Student: The target is a secreted Streptomyces protein, or possibly one domain of it: MNNKLKSSFAASVMTLGLLGATATDAQAAAKIKEMRIGGGCYAEVQISNDNTAGRIRASFAAWCKRGSSLSITPSLAMWRDGRQLFLKAPFGAETIDYNHAISWREFKANKRGKQCYQAFFMVFIHGPGDYVTKSMKTSCINV

The starting minibinder has 65 residues: MISEETKKKTVDGFKDIIFKILEKHSMDEAEKIVKEFDRLTKEFMKSDNPDEVKKKIIEFLKKNQ

The two are predicted to dock like this:
């Protein structure tokens, strides 16, 4: 059975992504940004390299503390030296809470030479509370 | 005066345009565009004269397309 349950019901989703990003790479690089997205709910965006596979990984996670809930439409993008490689909203509107976190990741091939890769997270927040749009970006990884 | 739900639907209609706009910009510009879009939509949601603010949003989106 293939399912999202391993990432949707665990408050530790972002920890799994971080651990996977550090394996075996002598020049592994990762940059992370976190923000509060409303109430007791948070999001994290990460950019990292996977030199063993020659790939750049961008990811996000969004989760809530116990007793908090938030309806969001998250999106993730990656830039390389000012050129957008992708922008995707892999979910529709999702209600997240303590028992239902969400995460997603996307890979792109690492271009030859030294490049600045950054991830960008944008989230439409539908409530409860304010109806707002928030964003954050990582600093570069230079790989 | 229009309902909060109708205002939200109006803003939802602009979100697809934002995705297309961001495709054409650097990351630093994309961050600024998203912040201004949020500022304008907050103004729109609170406005007693939403048609006027809607025009501001449309002008902002056209300027950045």
């Amino acid at each position: 059975m293939n399912n999202k349950l391993k990432s949707s019901f665990a408050a530790s989703v972002m920890t799994l992504g971080l651990l996977g990003a550090t394996a075996t790479d002598a020049q592994a690089a990762a940059k992370i940004k976190e923000m509060r997205i409303g109430g007791g709910c948070y999001a994290e965006v990460q950019i990292s390299n996977d030199n063993t596979a020659g790939r750049i990984r961008a990811s996000f996670a969004a989760w809530c503390k116990r007793g908090s809930s938030l309806s969001i439409t998250p999106s993730l993008a990656m830039w390389r030296d000012g050129r957008q490689l992708f922008l995707k909203a892999p979910f529709g509107a999702e209600t997240i809470d303590y028992n239902h976190a969400i995460s997603w990741r996307e890979f792109k091939a690492n271009k030859r030479g030294k490049q600045c890769y950054q991830a960008f997270f944008m989230v439409f927040i539908h409530g409860p509370g304010d109806y707002v749009t928030k964003s954050m970006k990582t600093s570069c990884i230079n790989v | 005066m229009i309902s909060e739900e109708t205002k939200k639907k109006t803003v939802d209609g602009f979100k697809d345009i934002i995705f297309k706009i961001l495709e054409k910009h650097s990351m630093d510009e994309a961050e600024k565009i998203v912040k201004e879009f949020d500022r304008l939509t907050k103004e729109f949601m609170k406005s007693d004269n939403p048609d006027e603010v809607k025009k501001k949003i449309i002008e902002f989106l056209k300027k950045n397309q």

Where does it sit?

Tutor: Two binder helices lie across the target's strands. Binder M27 rests against target W79 and F120, while D28 and E31 form salt bridges with target K137. Further along, the helices cover target M122, F124 and the loop residue Y131. All structures and binding outcomes here are computed, with no experimental support.

Student: What does F37Y+D38E do to binding?

Tutor: It greatly reduces predicted binding. Y37 rests on target T133, while the longer E38 shifts its hydrogen bond from the target's T133 backbone to that of S135. Binder K8 and K15 lose their hydrogen bonds to target Y131. Either substitution could be responsible.

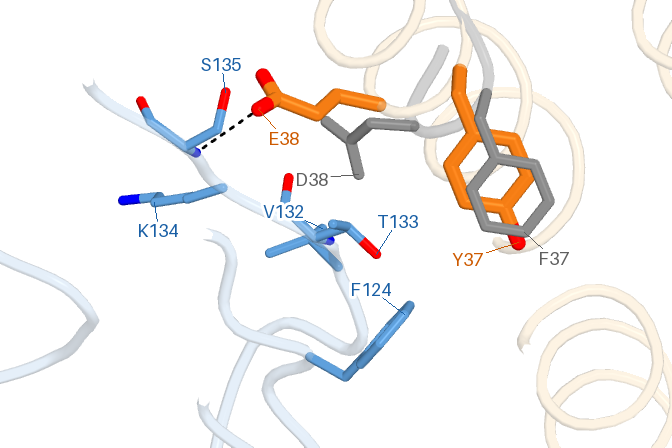
F37Y+D38E near target F124, T133 and S135, with old side chains gray, new ones orange and target residues blue. These views use one predicted model apiece and draw its polar contacts as dashes; the text counts only contacts that most of the models share.

Student: Does D28A+D38S weaken or strengthen the starting design's grip?

Tutor: It weakens the modelled grip sharply. A28 cannot form the salt bridge to target K137. S38 keeps the backbone hydrogen bond to target T133, but binder K8 and K15 again lose theirs to target Y131. The missing charge may matter, though this pair doesn't isolate it.

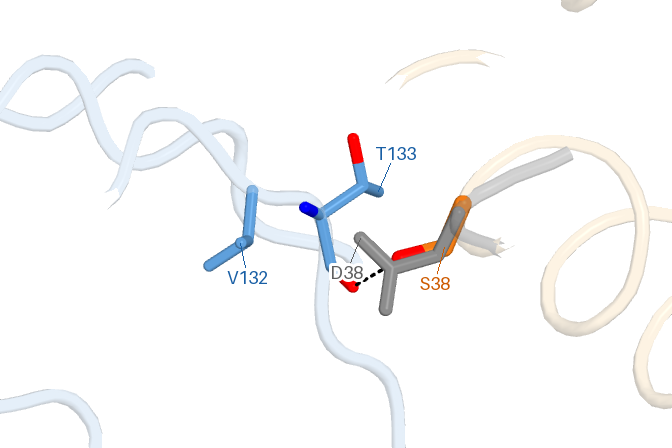
D38S beside target V132 and T133.

Student: Would K15N be an upgrade?

Tutor: No, a predicted downgrade. Asparagine still touches target F124 but loses lysine's hydrogen bond to target Y131, probably because it is too short.

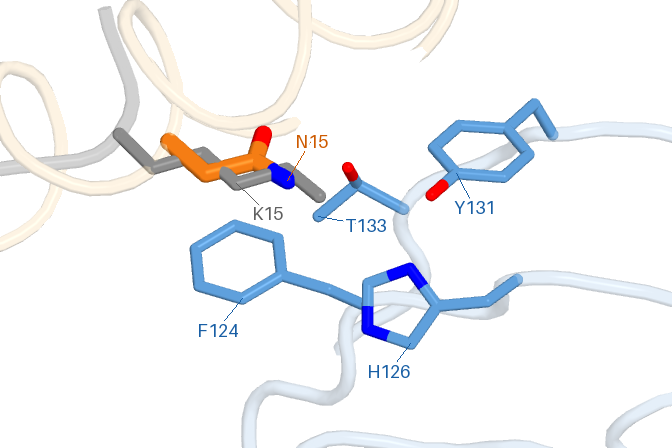
K15N with target F124, H126 and Y131.

Student: How does F19T affect binding?

Tutor: Predicted binding is about the same. Phenylalanine lies against target S75, L87, M122 and F124, whereas threonine only grazes that patch. New contacts elsewhere, including a hydrogen bond from binder K15 to target H126, may compensate. The starting design remains the current lead.

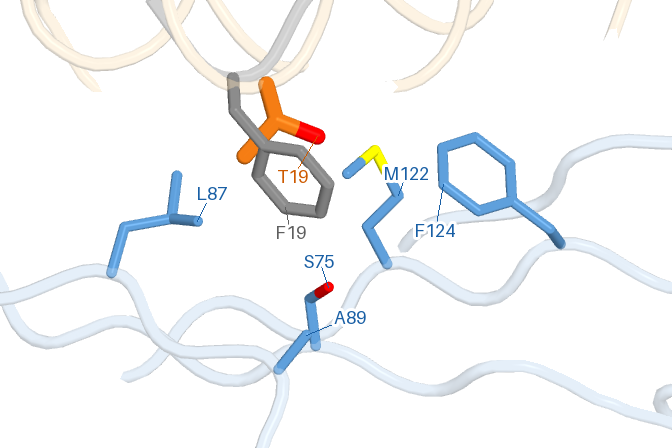
F19T near target S75, L87, M122 and F124.

Student: Does M27Q+E31K tighten or loosen the grip?

Tutor: It is predicted to loosen it greatly. No reliable binding pose emerges, so the new contacts are unknown. Plausibly, glutamine is too polar for methionine's place by target W79 and F120, and K31 repels target K137, which E31 attracts.

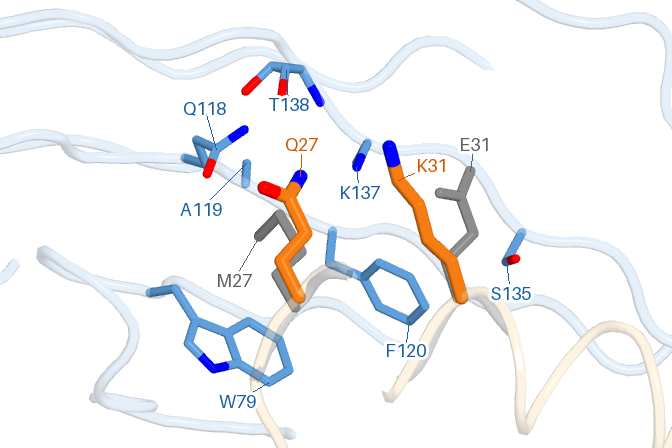
M27Q+E31K overlaid on the starting pose, near target W79, F120 and K137.

Student: Suppose someone swaps in L22I+D38L. Is that an improvement?

Tutor: No, a large computed downgrade, and the binder cannot be placed with confidence. Isoleucine's branching may disturb L22's fit against target L87 and M122, and leucine's side chain cannot replace D38's hydrogen bond to target T133. Their effects can't be separated.

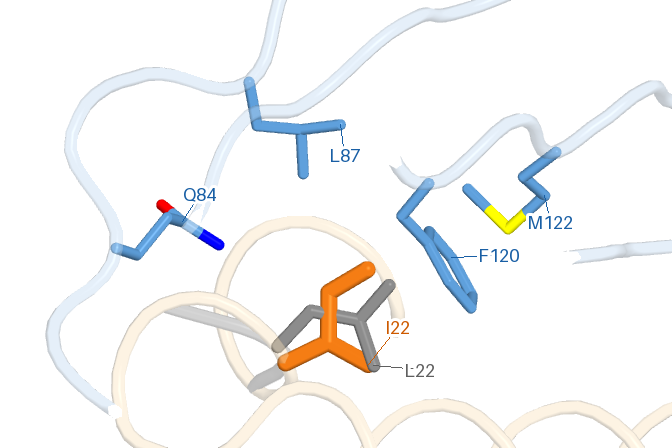
L22I superimposed on the starting pose, beside target Q84, L87 and M122.

Student: What is the consequence of M27E?

Tutor: Much lower predicted binding, with no dependable pose. Here position 27 alone is responsible. Methionine lies against the target's aromatic W79 and F120, where burying a carboxylate is likely to be costly, even with target K137 nearby.

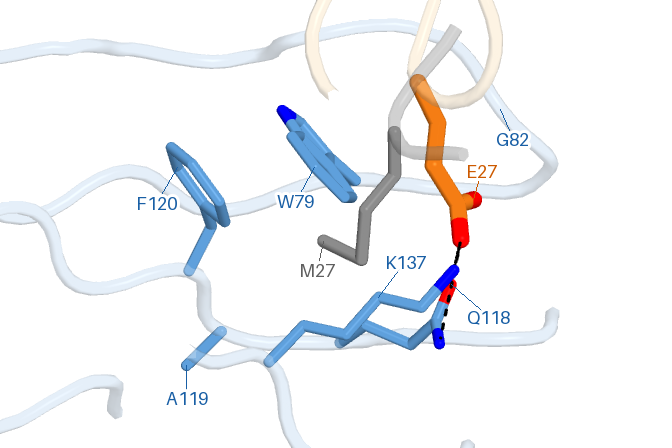
M27E among target W79, Q118, F120 and K137.

Student: Is the grip stronger or weaker with F19E?

Tutor: Neither, the modelled grip is essentially unchanged. Glutamate keeps contact with target L87 and M122, loses F124 and hydrogen-bonds to S75. Together with F19T, this suggests that binder position 19 needs no aromatic ring. The current lead keeps F19.

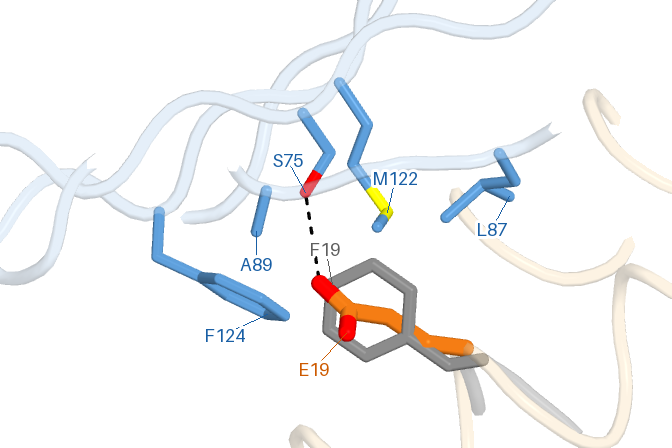
F19E with target S75, L87 and M122.

Student: Would F37Y+K42W improve binding?

Tutor: No, it is a steep predicted downgrade, leaving the pose uncertain. Tryptophan may be too bulky where K42 meets target V132. However, both designs containing F37Y fare badly, so its added hydroxyl near target F124 and T133 could also contribute.

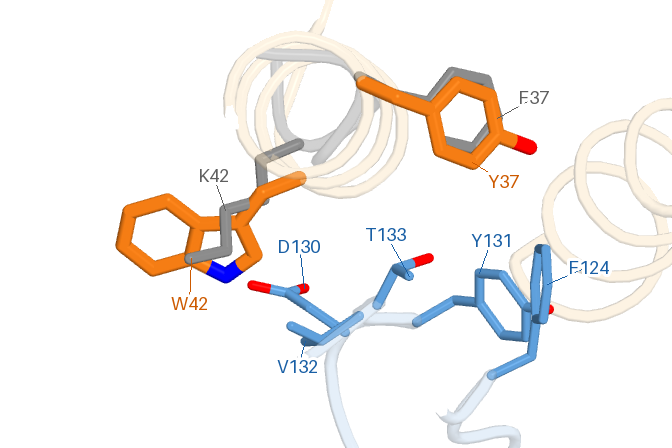
F37Y+K42W near target F124, Y131, V132 and T133.

Student: Can you sum up the effect of L22T+M27H?

Tutor: Expected binding falls greatly, and no trustworthy pose is found. Both substitutions put more polar side chains on greasy target surfaces, L87 and M122 for threonine, W79 and F120 for histidine. Either could spoil the packing.

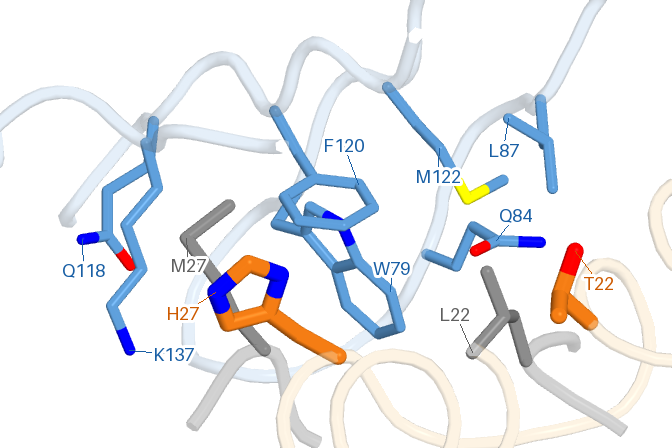
L22T+M27H with target W79, L87, F120 and M122.

Student: Does M27F strengthen or weaken the hold?

Tutor: It weakens the predicted hold severely, again without a settled pose. Being hydrophobic is apparently not enough. A rigid ring may not fit where flexible methionine lies among target W79, Q118 and F120.

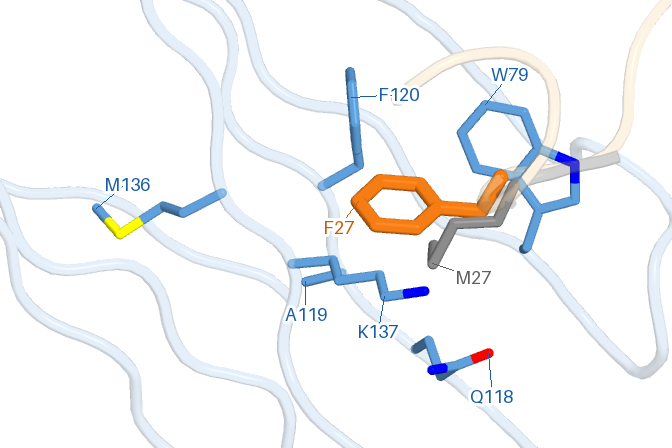
M27F laid onto the starting pose, beside target W79, Q118 and F120.

Student: Is H25Y a step up?

Tutor: No, a large step down in predicted binding. This binder loop position keeps its backbone hydrogen bond to target W79. Farther away, binder K8 and K15 lose their hydrogen bonds to target Y131, but the local contacts don't explain the result.

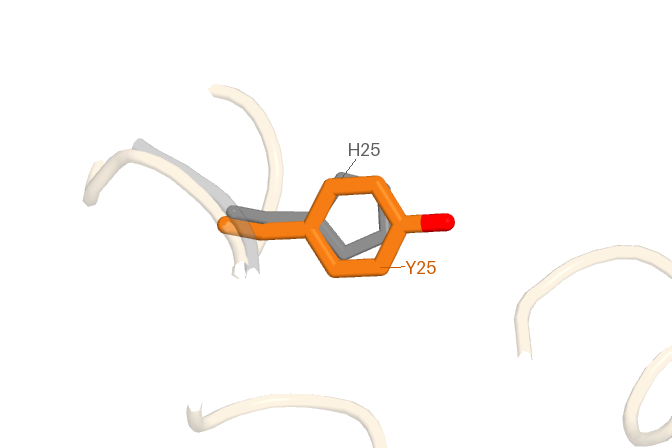
H25Y, with no target residue close enough to be drawn.

Student: What happens to binding with M27L?

Tutor: Predicted binding is enhanced, and this design becomes the current lead. Leucine keeps methionine's contacts with target W79, Q118, F120 and K137, dropping A119. No added contact explains the gain. Perhaps leucine fits the same space while giving up less flexibility on binding.

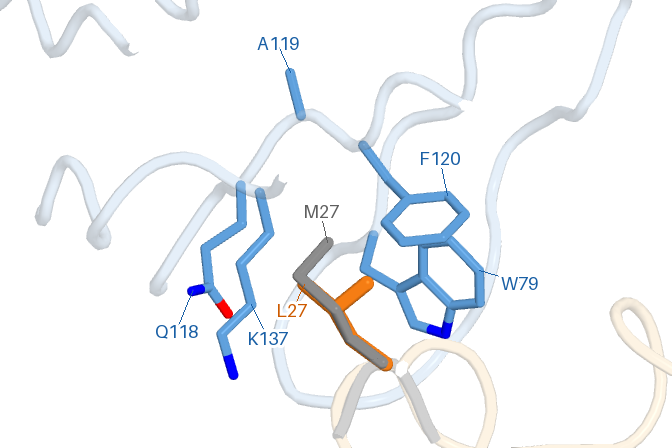
M27L among target W79, Q118, F120 and K137.

Student: On top of M27L, does K15R+A30V loosen or tighten the grip?

Tutor: It tightens the computed grip, so both substitutions join the current lead. Arginine keeps lysine's contact with target F124 and rests against Y131 in place of hydrogen-bonding to it. It also hydrogen-bonds to target H126 and the backbones of I125 and V132, a network that suits its broad guanidinium group. V30 keeps alanine's contact with target W79 and adds F120. Either substitution, or both, could supply the gain.

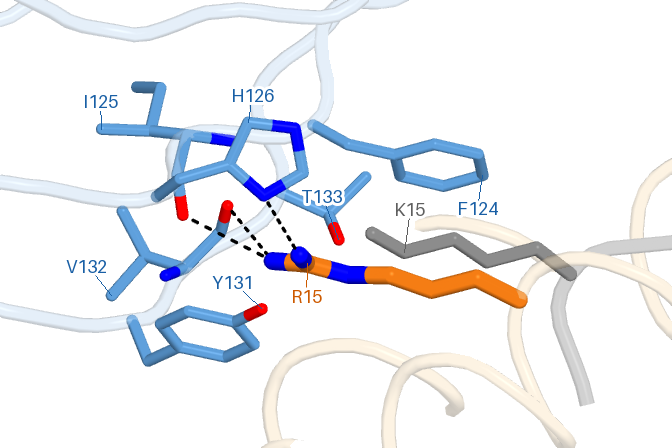
K15R with target F124, I125, H126, Y131 and V132.

Student: Suppose R15N goes into that design. Is it an upgrade?

Tutor: No, an expected downgrade. Asparagine retains contact with target F124 but loses Y131 and all of arginine's hydrogen bonds to the target. With binder V30 unchanged, this favors arginine over asparagine, though it doesn't compare arginine with lysine.

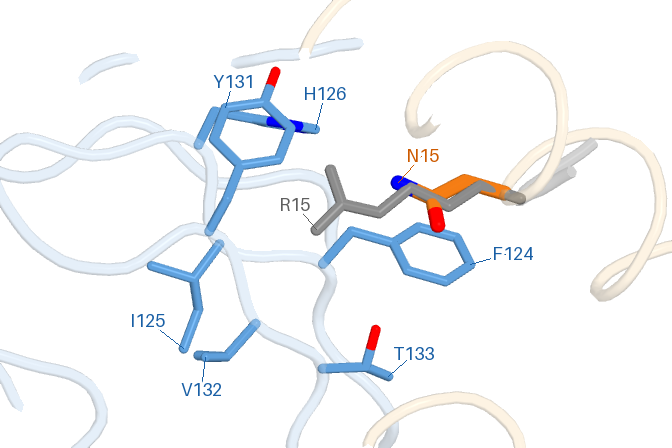
R15N beside target F124, H126 and Y131.

Student: How does E4L+R15N change binding?

Tutor: It reduces predicted binding relative to the current lead. Binder position 4 makes no lasting target contact as glutamate or leucine, and N15 again lacks arginine's hydrogen bonds. The result resembles R15N alone, so that substitution probably accounts for it.

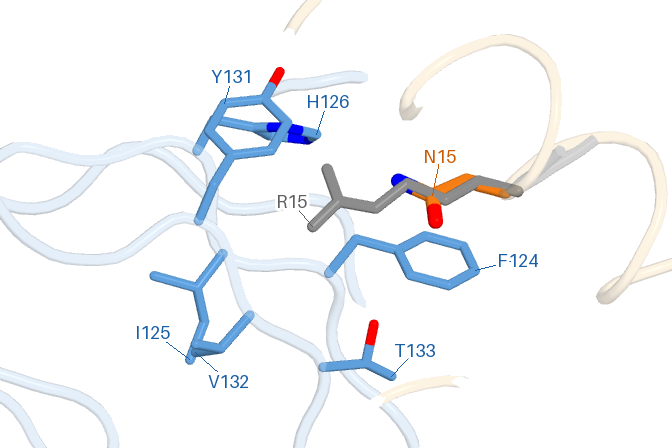
R15N in the E4L+R15N design, near target F124, H126 and V132.

Student: Does R15T make the grip firmer or weaker?

Tutor: Much weaker, by prediction. Threonine touches target F124 but seems too short for arginine's hydrogen bonds. Binder F19 also shifts from target K88 toward S75 and F124. The contacts don't clearly explain why threonine costs more than asparagine.

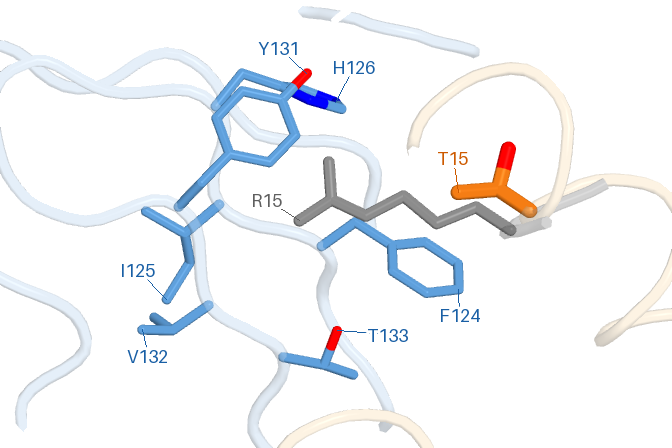
R15T with target F124, I125, H126 and V132.

Student: Which design is best overall?

Tutor: The one carrying K15R+M27L+A30V, with a confidently modelled interface and far better predicted binding than the start: MISEETKKKTVDGFRDIIFKILEKHSLDEVEKIVKEFDRLTKEFMKSDNPDEVKKKIIEFLKKNQ

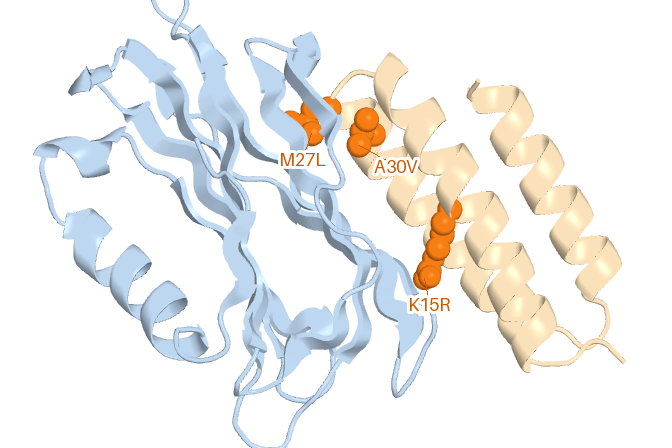
The whole final complex, with the target pale blue, the binder pale orange and the K15R+M27L+A30V side chains as orange spheres.

Student: What does this target want from a binder?

Tutor: The predictions favor two anchors. One is a medium-sized aliphatic side chain at binder position 27, with leucine the best tried, against target W79 and F120 and alongside binder V30. The other is a long hydrogen-bond donor at position 15, with arginine reaching target H126 and the nearby backbone.

Around these, the favored design keeps binder L22 on target M122, the acidic D28 and E31 by target K137, D38 bonded to target T133, and K42 on target V132. These positions and binder F37 change only in pairs, so their individual importance is less certain. Binder position 19 tolerates threonine or glutamate.

The predictions argue against polar, charged or aromatic residues at binder position 27, short side chains at 15, and tyrosine at 25.